A glutamate stands out from a helix beside a largely nonpolar patch of leucines and isoleucines on the target, a bacterial GIY-YIG domain-containing protein. The binder is a nanobody that meets this helix and the neighbouring strands mainly with its CDR1 and CDR3 loops. Every structure and outcome here comes from computation, and none has been measured.

Target sequence: MKSKKTAANKSWVVYLLRCNDNSIYTGCTNDIEKRLIAHSKGTASKYTRAKRPVKLLKISRHMNRKEAMRLEIEIKKMPKEKKIVALG

Starting nanobody: QVQLQESGGGLVQAGGSLRLSCAASGRAFGFWDMGWFRQAPGKEREFVAAIDSSGSSTKYVDSVKGRFTISRDNSKNTVYLEMNSLKPEDTAVYYCGAGPGIDSLINSESRVRYWGQGTQVTVSS

Residues are numbered sequentially along each chain, with no antibody numbering scheme. Substitutions are always in the binder, and each mutant is made from and compared with the best design so far.

What does p.Phe31Ile do in CDR1?

Result: The mutant is a poorer predicted binder. The binder's Phe31 lies against target Leu36, Ser40 and Val54, whereas with isoleucine the nanobody cannot be placed reliably. Both side chains are nonpolar, so the loss probably reflects the size and flat shape of the ring.

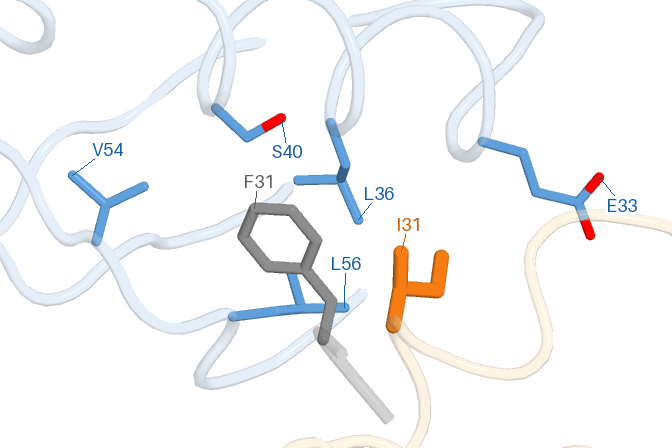
The p.Phe31Ile substitution near target Leu36, Ser40 and Val54, with the old side chain gray, the new one orange and target residues blue. Each close-up shows one of several predicted models, with close polar atoms joined by dashes; the description keeps to bonds found in a majority of the models.

How does p.Trp32Met fare at the next CDR1 position?

Result: It is predicted to impair binding. The binder's Trp32 rests on target Leu56 and Ile59, and methionine leaves the docking uncertain. A flexible chain may be a poor substitute for a rigid aromatic face over these strand residues.

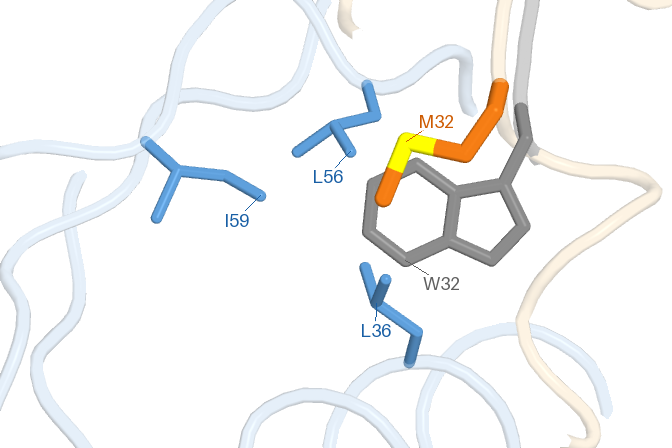
The p.Trp32Met substitution with target Leu36, Leu56 and Ile59.

What follows from p.Arg27Gln, earlier in CDR1?

Result: This is a predicted loss. The binder's Arg27 touches target Ile37 and brings its positive charge close to target Lys41. Glutamine removes that potential repulsion, yet no dependable binding arrangement emerges, so relieving the charge is apparently not enough.

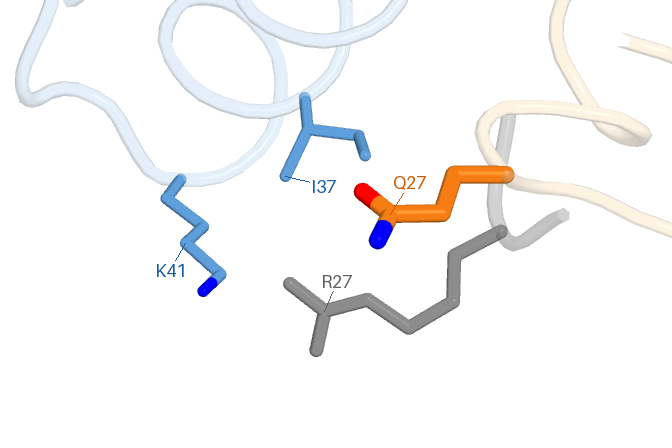
The p.Arg27Gln substitution with target Ile37 and Lys41.

What is the effect of a larger ring, p.Phe31Trp?

Result: The mutant is a better predicted binder and becomes the best design so far. Tryptophan keeps the contacts with target Leu36 and Val54 and extends to Leu17, His39, Lys55 and Leu56. It also hydrogen-bonds to Ser40 and the backbone of Leu36, although the binder's framework Val2 loses touch with target Glu33. The indole seems to suit this recess between helix and strand by combining a broad nonpolar surface with an NH donor that phenylalanine lacks.

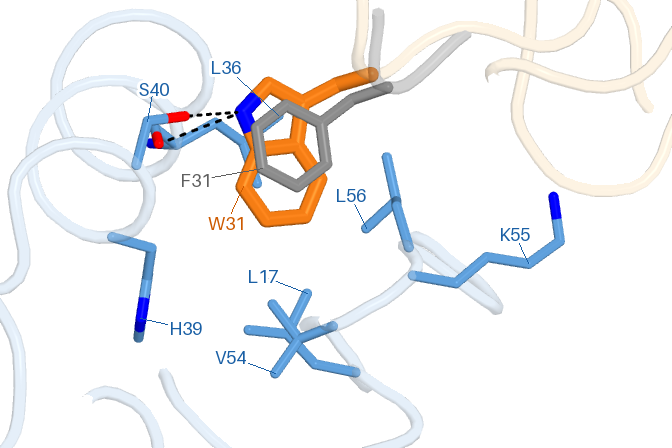
The p.Phe31Trp substitution among target Leu17, Leu36, His39, Ser40, Val54, Lys55 and Leu56.

With Trp31 in place, what does the charge reversal p.Arg27Asp do?

Result: It is predicted to be deleterious. In this background the binder's Arg27 forms a salt bridge with target Asp31 and lies along Glu33, Lys34 and Ile37. Aspartate retains only the Ile37 contact. It is probably too short to cover the same surface, and its charge is ill matched to the target's nearby acids.

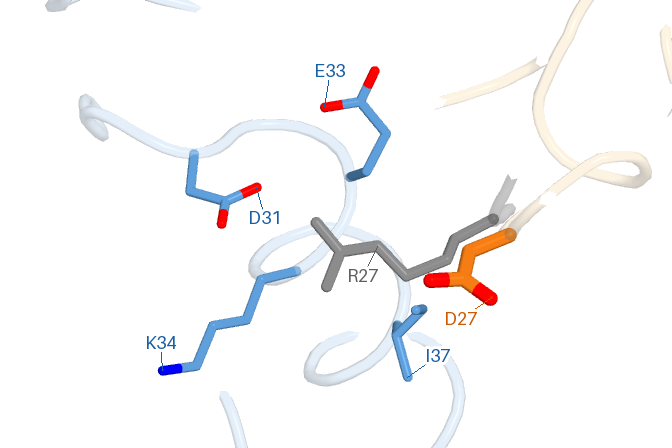
The p.Arg27Asp substitution with target Asp31, Glu33, Lys34 and Ile37.

How does p.Arg27His compare?

Result: The mutant is inferior by the score. Histidine also touches only target Ile37, and the binder's Pro100 loses contact with target Ile59. Shorter than arginine and mostly uncharged, it appears to give up the salt bridge without supplying anything in exchange.

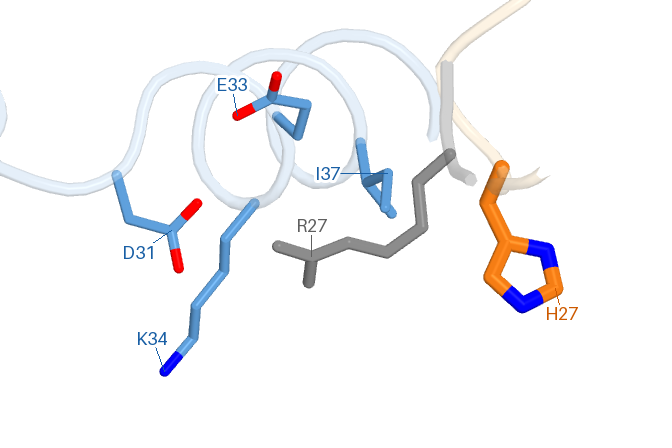
The p.Arg27His substitution with target Asp31, Glu33, Lys34 and Ile37.

What happens with an aliphatic side chain at position 31, p.Trp31Leu?

Result: This is a large predicted loss. The model no longer settles on a trustworthy complex. Leucine has neither the breadth of the binder's Trp31 nor its hydrogen-bond donor, and as with isoleucine, nonpolar character alone seems insufficient.

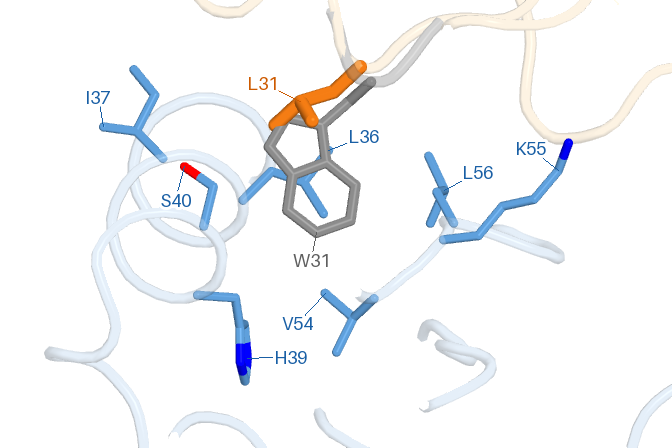
The p.Trp31Leu substitution with target Leu36, His39, Ser40, Val54 and Leu56.

And with a polar one, p.Trp31Gln?

Result: The mutant is a much poorer predicted binder, again with an uncertain placement. Glutamine can donate hydrogen bonds but offers little surface to target Leu17, Leu36, Val54 and Leu56. Taken together, the variants at this position suggest that a large aromatic ring is the main requirement.

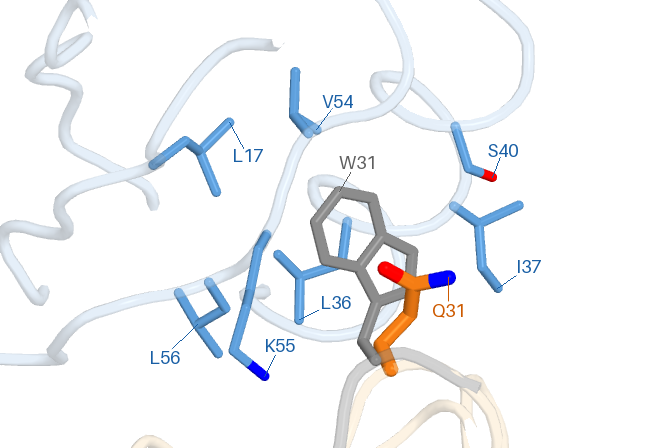
The p.Trp31Gln substitution with target Leu17, Leu36, Ser40, Val54 and Leu56.

What does p.Arg113Asn do in CDR3?

Result: It is predicted to be neutral and is not carried forward. Asparagine touches target Ile59 just as arginine does. Elsewhere, the binder's Val2 and Ala28 gain contact with target Glu33, and its Pro100 with target Leu57. Its Trp32 parts from target Leu36, and its Tyr114 loses a hydrogen bond to target Glu33. These shifts may cancel, and the positive charge looks dispensable.

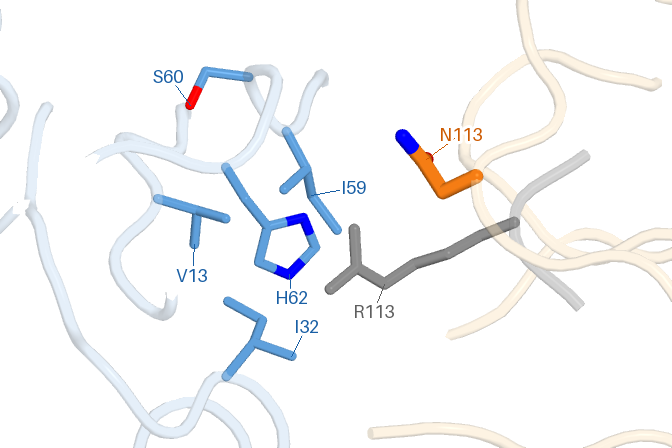
The p.Arg113Asn substitution near target Ile59, Ser60 and His62.

How does p.Pro100Met, also in CDR3, fare?

Result: It is predicted to impair binding. The binder's Pro100 sits against target Leu56, Lys58 and Ile59, and methionine keeps these contacts while adding Leu57. The contacts therefore do not explain the loss. One possibility is that a flexible side chain steadies the loop less well than proline's ring.

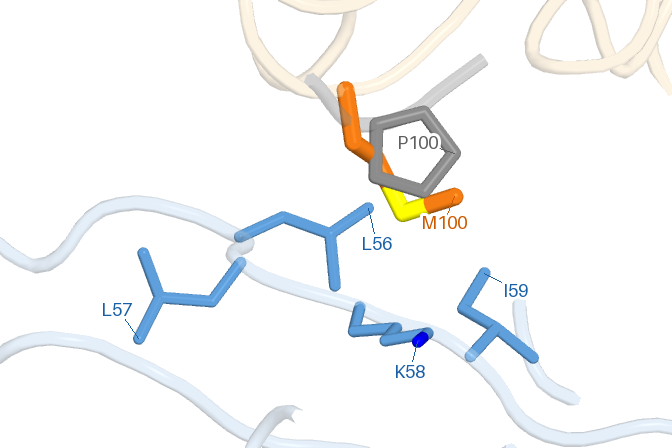
The p.Pro100Met substitution with target Leu56, Leu57, Lys58 and Ile59.

What about an aromatic ring there, p.Pro100Phe?

Result: The mutant is far inferior by the score. No reliable arrangement of the two proteins is found. The binder's Pro100 lies against a target strand, where a bulky, rigid phenyl group may not fit without displacing the loop.

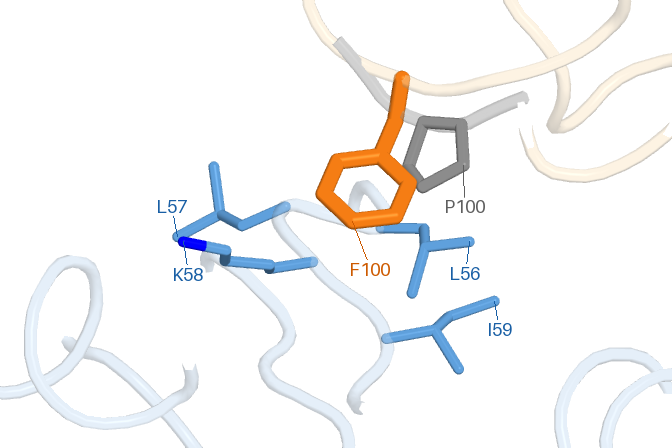
The p.Pro100Phe substitution with target Leu56, Leu57, Lys58 and Ile59.

What is the effect of p.Tyr114Glu at the end of CDR3?

Result: This is a predicted loss. The binder's Tyr114 hydrogen-bonds to target Glu33, while glutamate makes no lasting contact, plausibly because the two carboxylates repel. The salt bridge to target Lys55 also passes from the binder's Asp33 to its Asp52, and the binder's Trp32 gains contact with target Ile32.

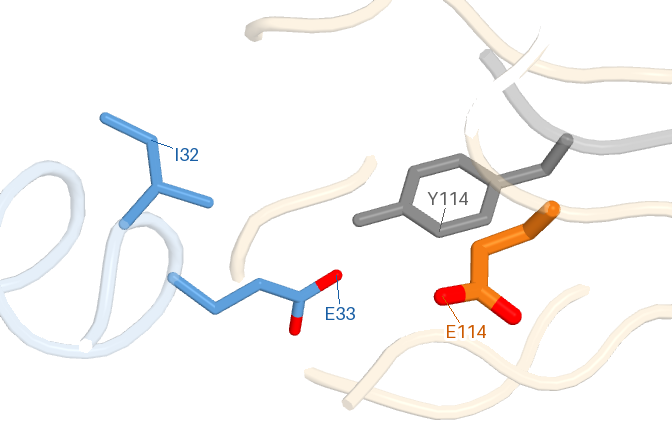
The p.Tyr114Glu substitution with target Ile32 and Glu33.

How does a positive charge at position 100, p.Pro100Lys, fare?

Result: It is predicted to be strongly deleterious. The nanobody's position on the target becomes doubtful. Lysine would bring a long, flexible, charged chain to a strand that already carries target Lys55 and Lys58, so both poor fit and repulsion could contribute.

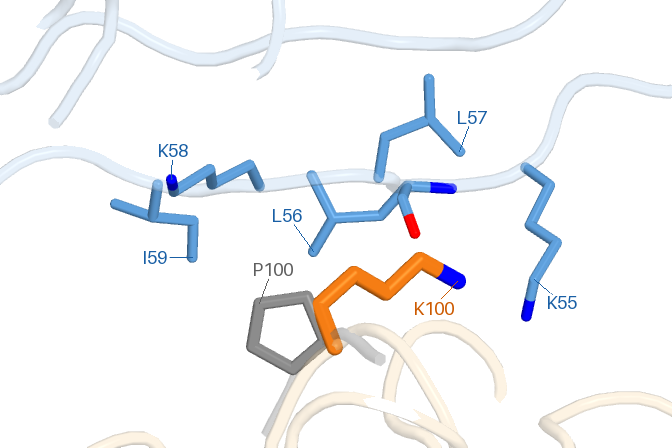
The p.Pro100Lys variant laid onto the earlier design's pose, with target Lys55, Leu56, Leu57, Lys58 and Ile59.

What does a branched nonpolar residue do at position 27, p.Arg27Ile?

Result: It is predicted to improve binding, and joins Trp31 in the best design so far. Isoleucine touches only target Glu33, giving up the salt bridge to target Asp31, and the binder's Asp33 loses its bridge to target Lys55. However, the binder now gathers around target Glu33: Val2 touches it, and both Trp32 and the backbone of Ala28 hydrogen-bond to it. Isoleucine may let CDR1 settle against the helix in a way that the polar replacements do not.

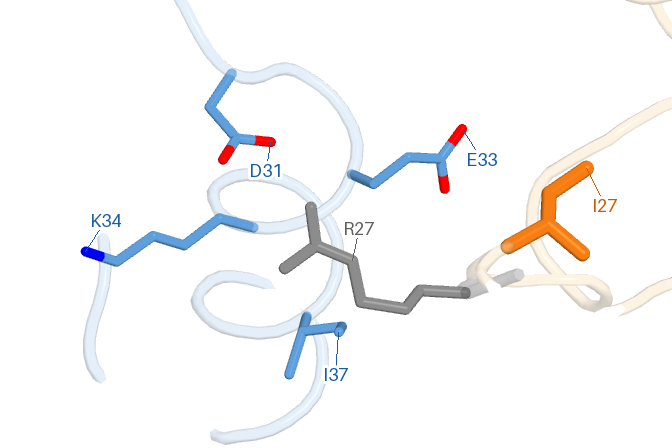
The p.Arg27Ile substitution with target Asp31, Glu33, Lys34 and Ile37.

With Ile27 and Trp31 in place, what follows from p.Trp32Arg?

Result: The mutant is a much poorer predicted binder. The binder's Trp32 now hydrogen-bonds to target Glu33 and lies against it as well as Leu36, Leu56 and Ile59. Arginine could in principle pair with the glutamate, but it yields no convincing complex. Its charge is probably unwelcome among the nonpolar neighbours, and like methionine it lacks an aromatic ring.

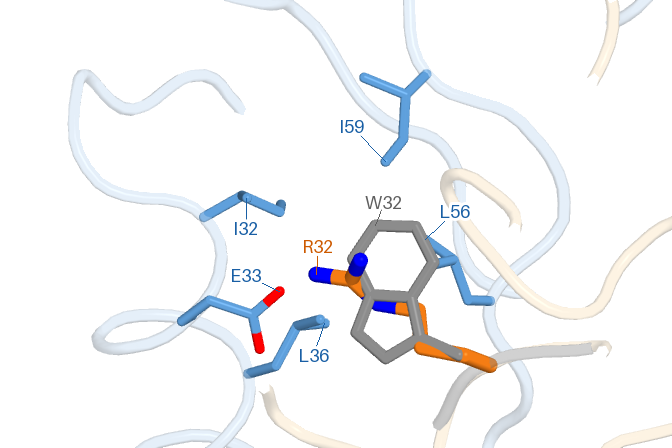
The p.Trp32Arg variant laid onto the earlier design's pose, with target Glu33, Leu36, Leu56 and Ile59.

How does p.Trp32Tyr compare?

Result: This is a predicted gain, and Tyr32 is carried forward with Ile27 and Trp31. Tyrosine touches the same target residues and keeps the hydrogen bond to Glu33. The binder's Ala28 now reaches target Leu36, and its Pro100 trades target Ile59 for Leu57. Its Arg111 moves away from the like charge of target Lys58, while its Asp52 loses a salt bridge to target Lys55. The smaller ring may allow a closer fit while preserving both an aromatic face and a donor.

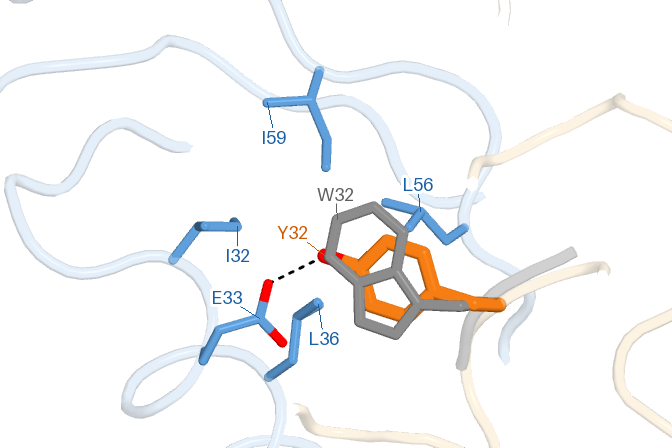
The p.Trp32Tyr substitution with target Glu33, Leu36, Leu56 and Ile59.

What does a negative charge at position 100, p.Pro100Glu, do in this background?

Result: The mutant is inferior by the score. Glutamate keeps proline's contacts with target Leu56, Leu57 and Lys58 and adds a hydrogen bond to the backbone of Ile59. The binder's Arg111, however, comes close to target Lys58 again. That repulsion, the cost of partly burying a carboxylate or a looser loop could outweigh the new bond.

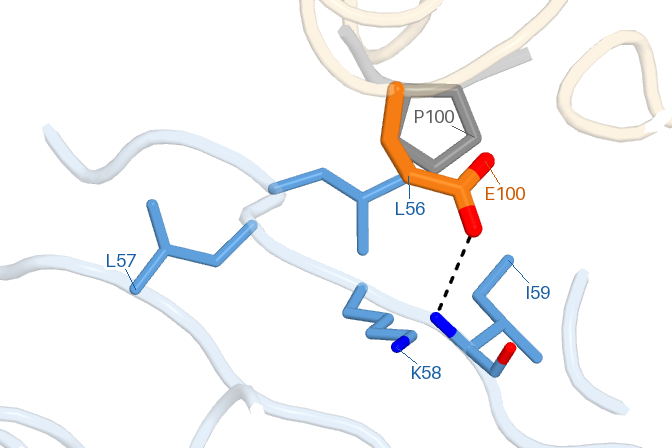
The p.Pro100Glu substitution with target Leu56, Leu57, Lys58 and Ile59.

And what of p.Pro100Ile?

Result: It is predicted to be neutral, and proline stays. Isoleucine touches target Leu56, Leu57 and Lys58 and also reaches Ile59, with no clear benefit. Compact, nonpolar and restricted in its backbone angles, it may resemble proline more closely than the longer or bulkier replacements do.

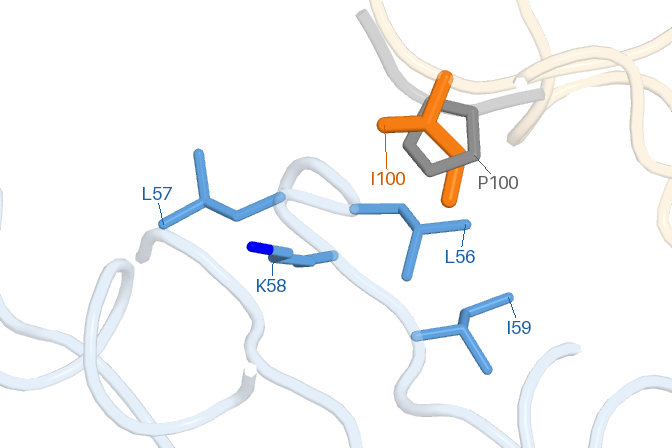
The p.Pro100Ile substitution with target Leu56, Leu57, Lys58 and Ile59.

The best design overall is p.Arg27Ile/p.Phe31Trp/p.Trp32Tyr, with all its substitutions in CDR1. It is a far better predicted binder than the starting nanobody, and its interface is modelled with confidence.

Final nanobody: QVQLQESGGGLVQAGGSLRLSCAASGIAFGWYDMGWFRQAPGKEREFVAAIDSSGSSTKYVDSVKGRFTISRDNSKNTVYLEMNSLKPEDTAVYYCGAGPGIDSLINSESRVRYWGQGTQVTVSS

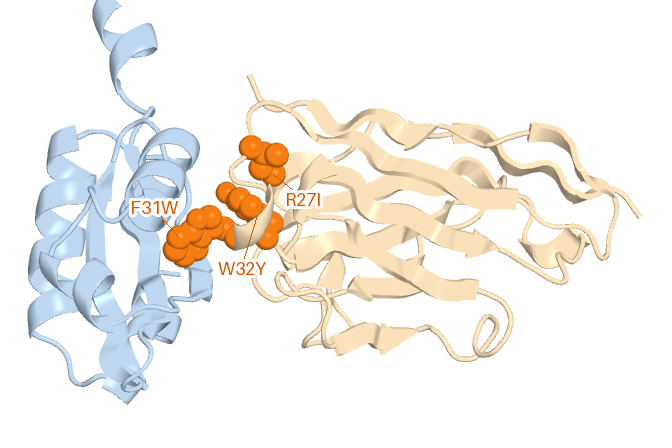
The whole final complex, with the target pale blue, the binder pale orange and the side chains that differ from the start shown as orange spheres.

The predictions favor a binder that covers the nonpolar surface between the target's helix and strands while offering uncharged hydrogen-bond donors to target Glu33. Binder position 31 does best with tryptophan, which reaches from target Leu36 to Leu56 and bonds to Ser40 and the Leu36 backbone. Position 32 favors an aromatic donor, tyrosine above tryptophan, linking target Glu33 to Leu36, Leu56 and Ile59. At position 27, isoleucine is preferred even to a salt-bridging arginine. The binder's Tyr114 and Ala28 backbone supply further hydrogen bonds to target Glu33.

In CDR3, position 100 favors a compact nonpolar residue, proline or isoleucine, against the strand around target Leu57, while position 113 accepts asparagine as well as arginine. The predictions argue against non-aromatic residues at binder positions 31 and 32, against glutamine, aspartate or histidine at 27, against long, bulky or charged side chains at 100, and against an acid at 114 facing the target's glutamate.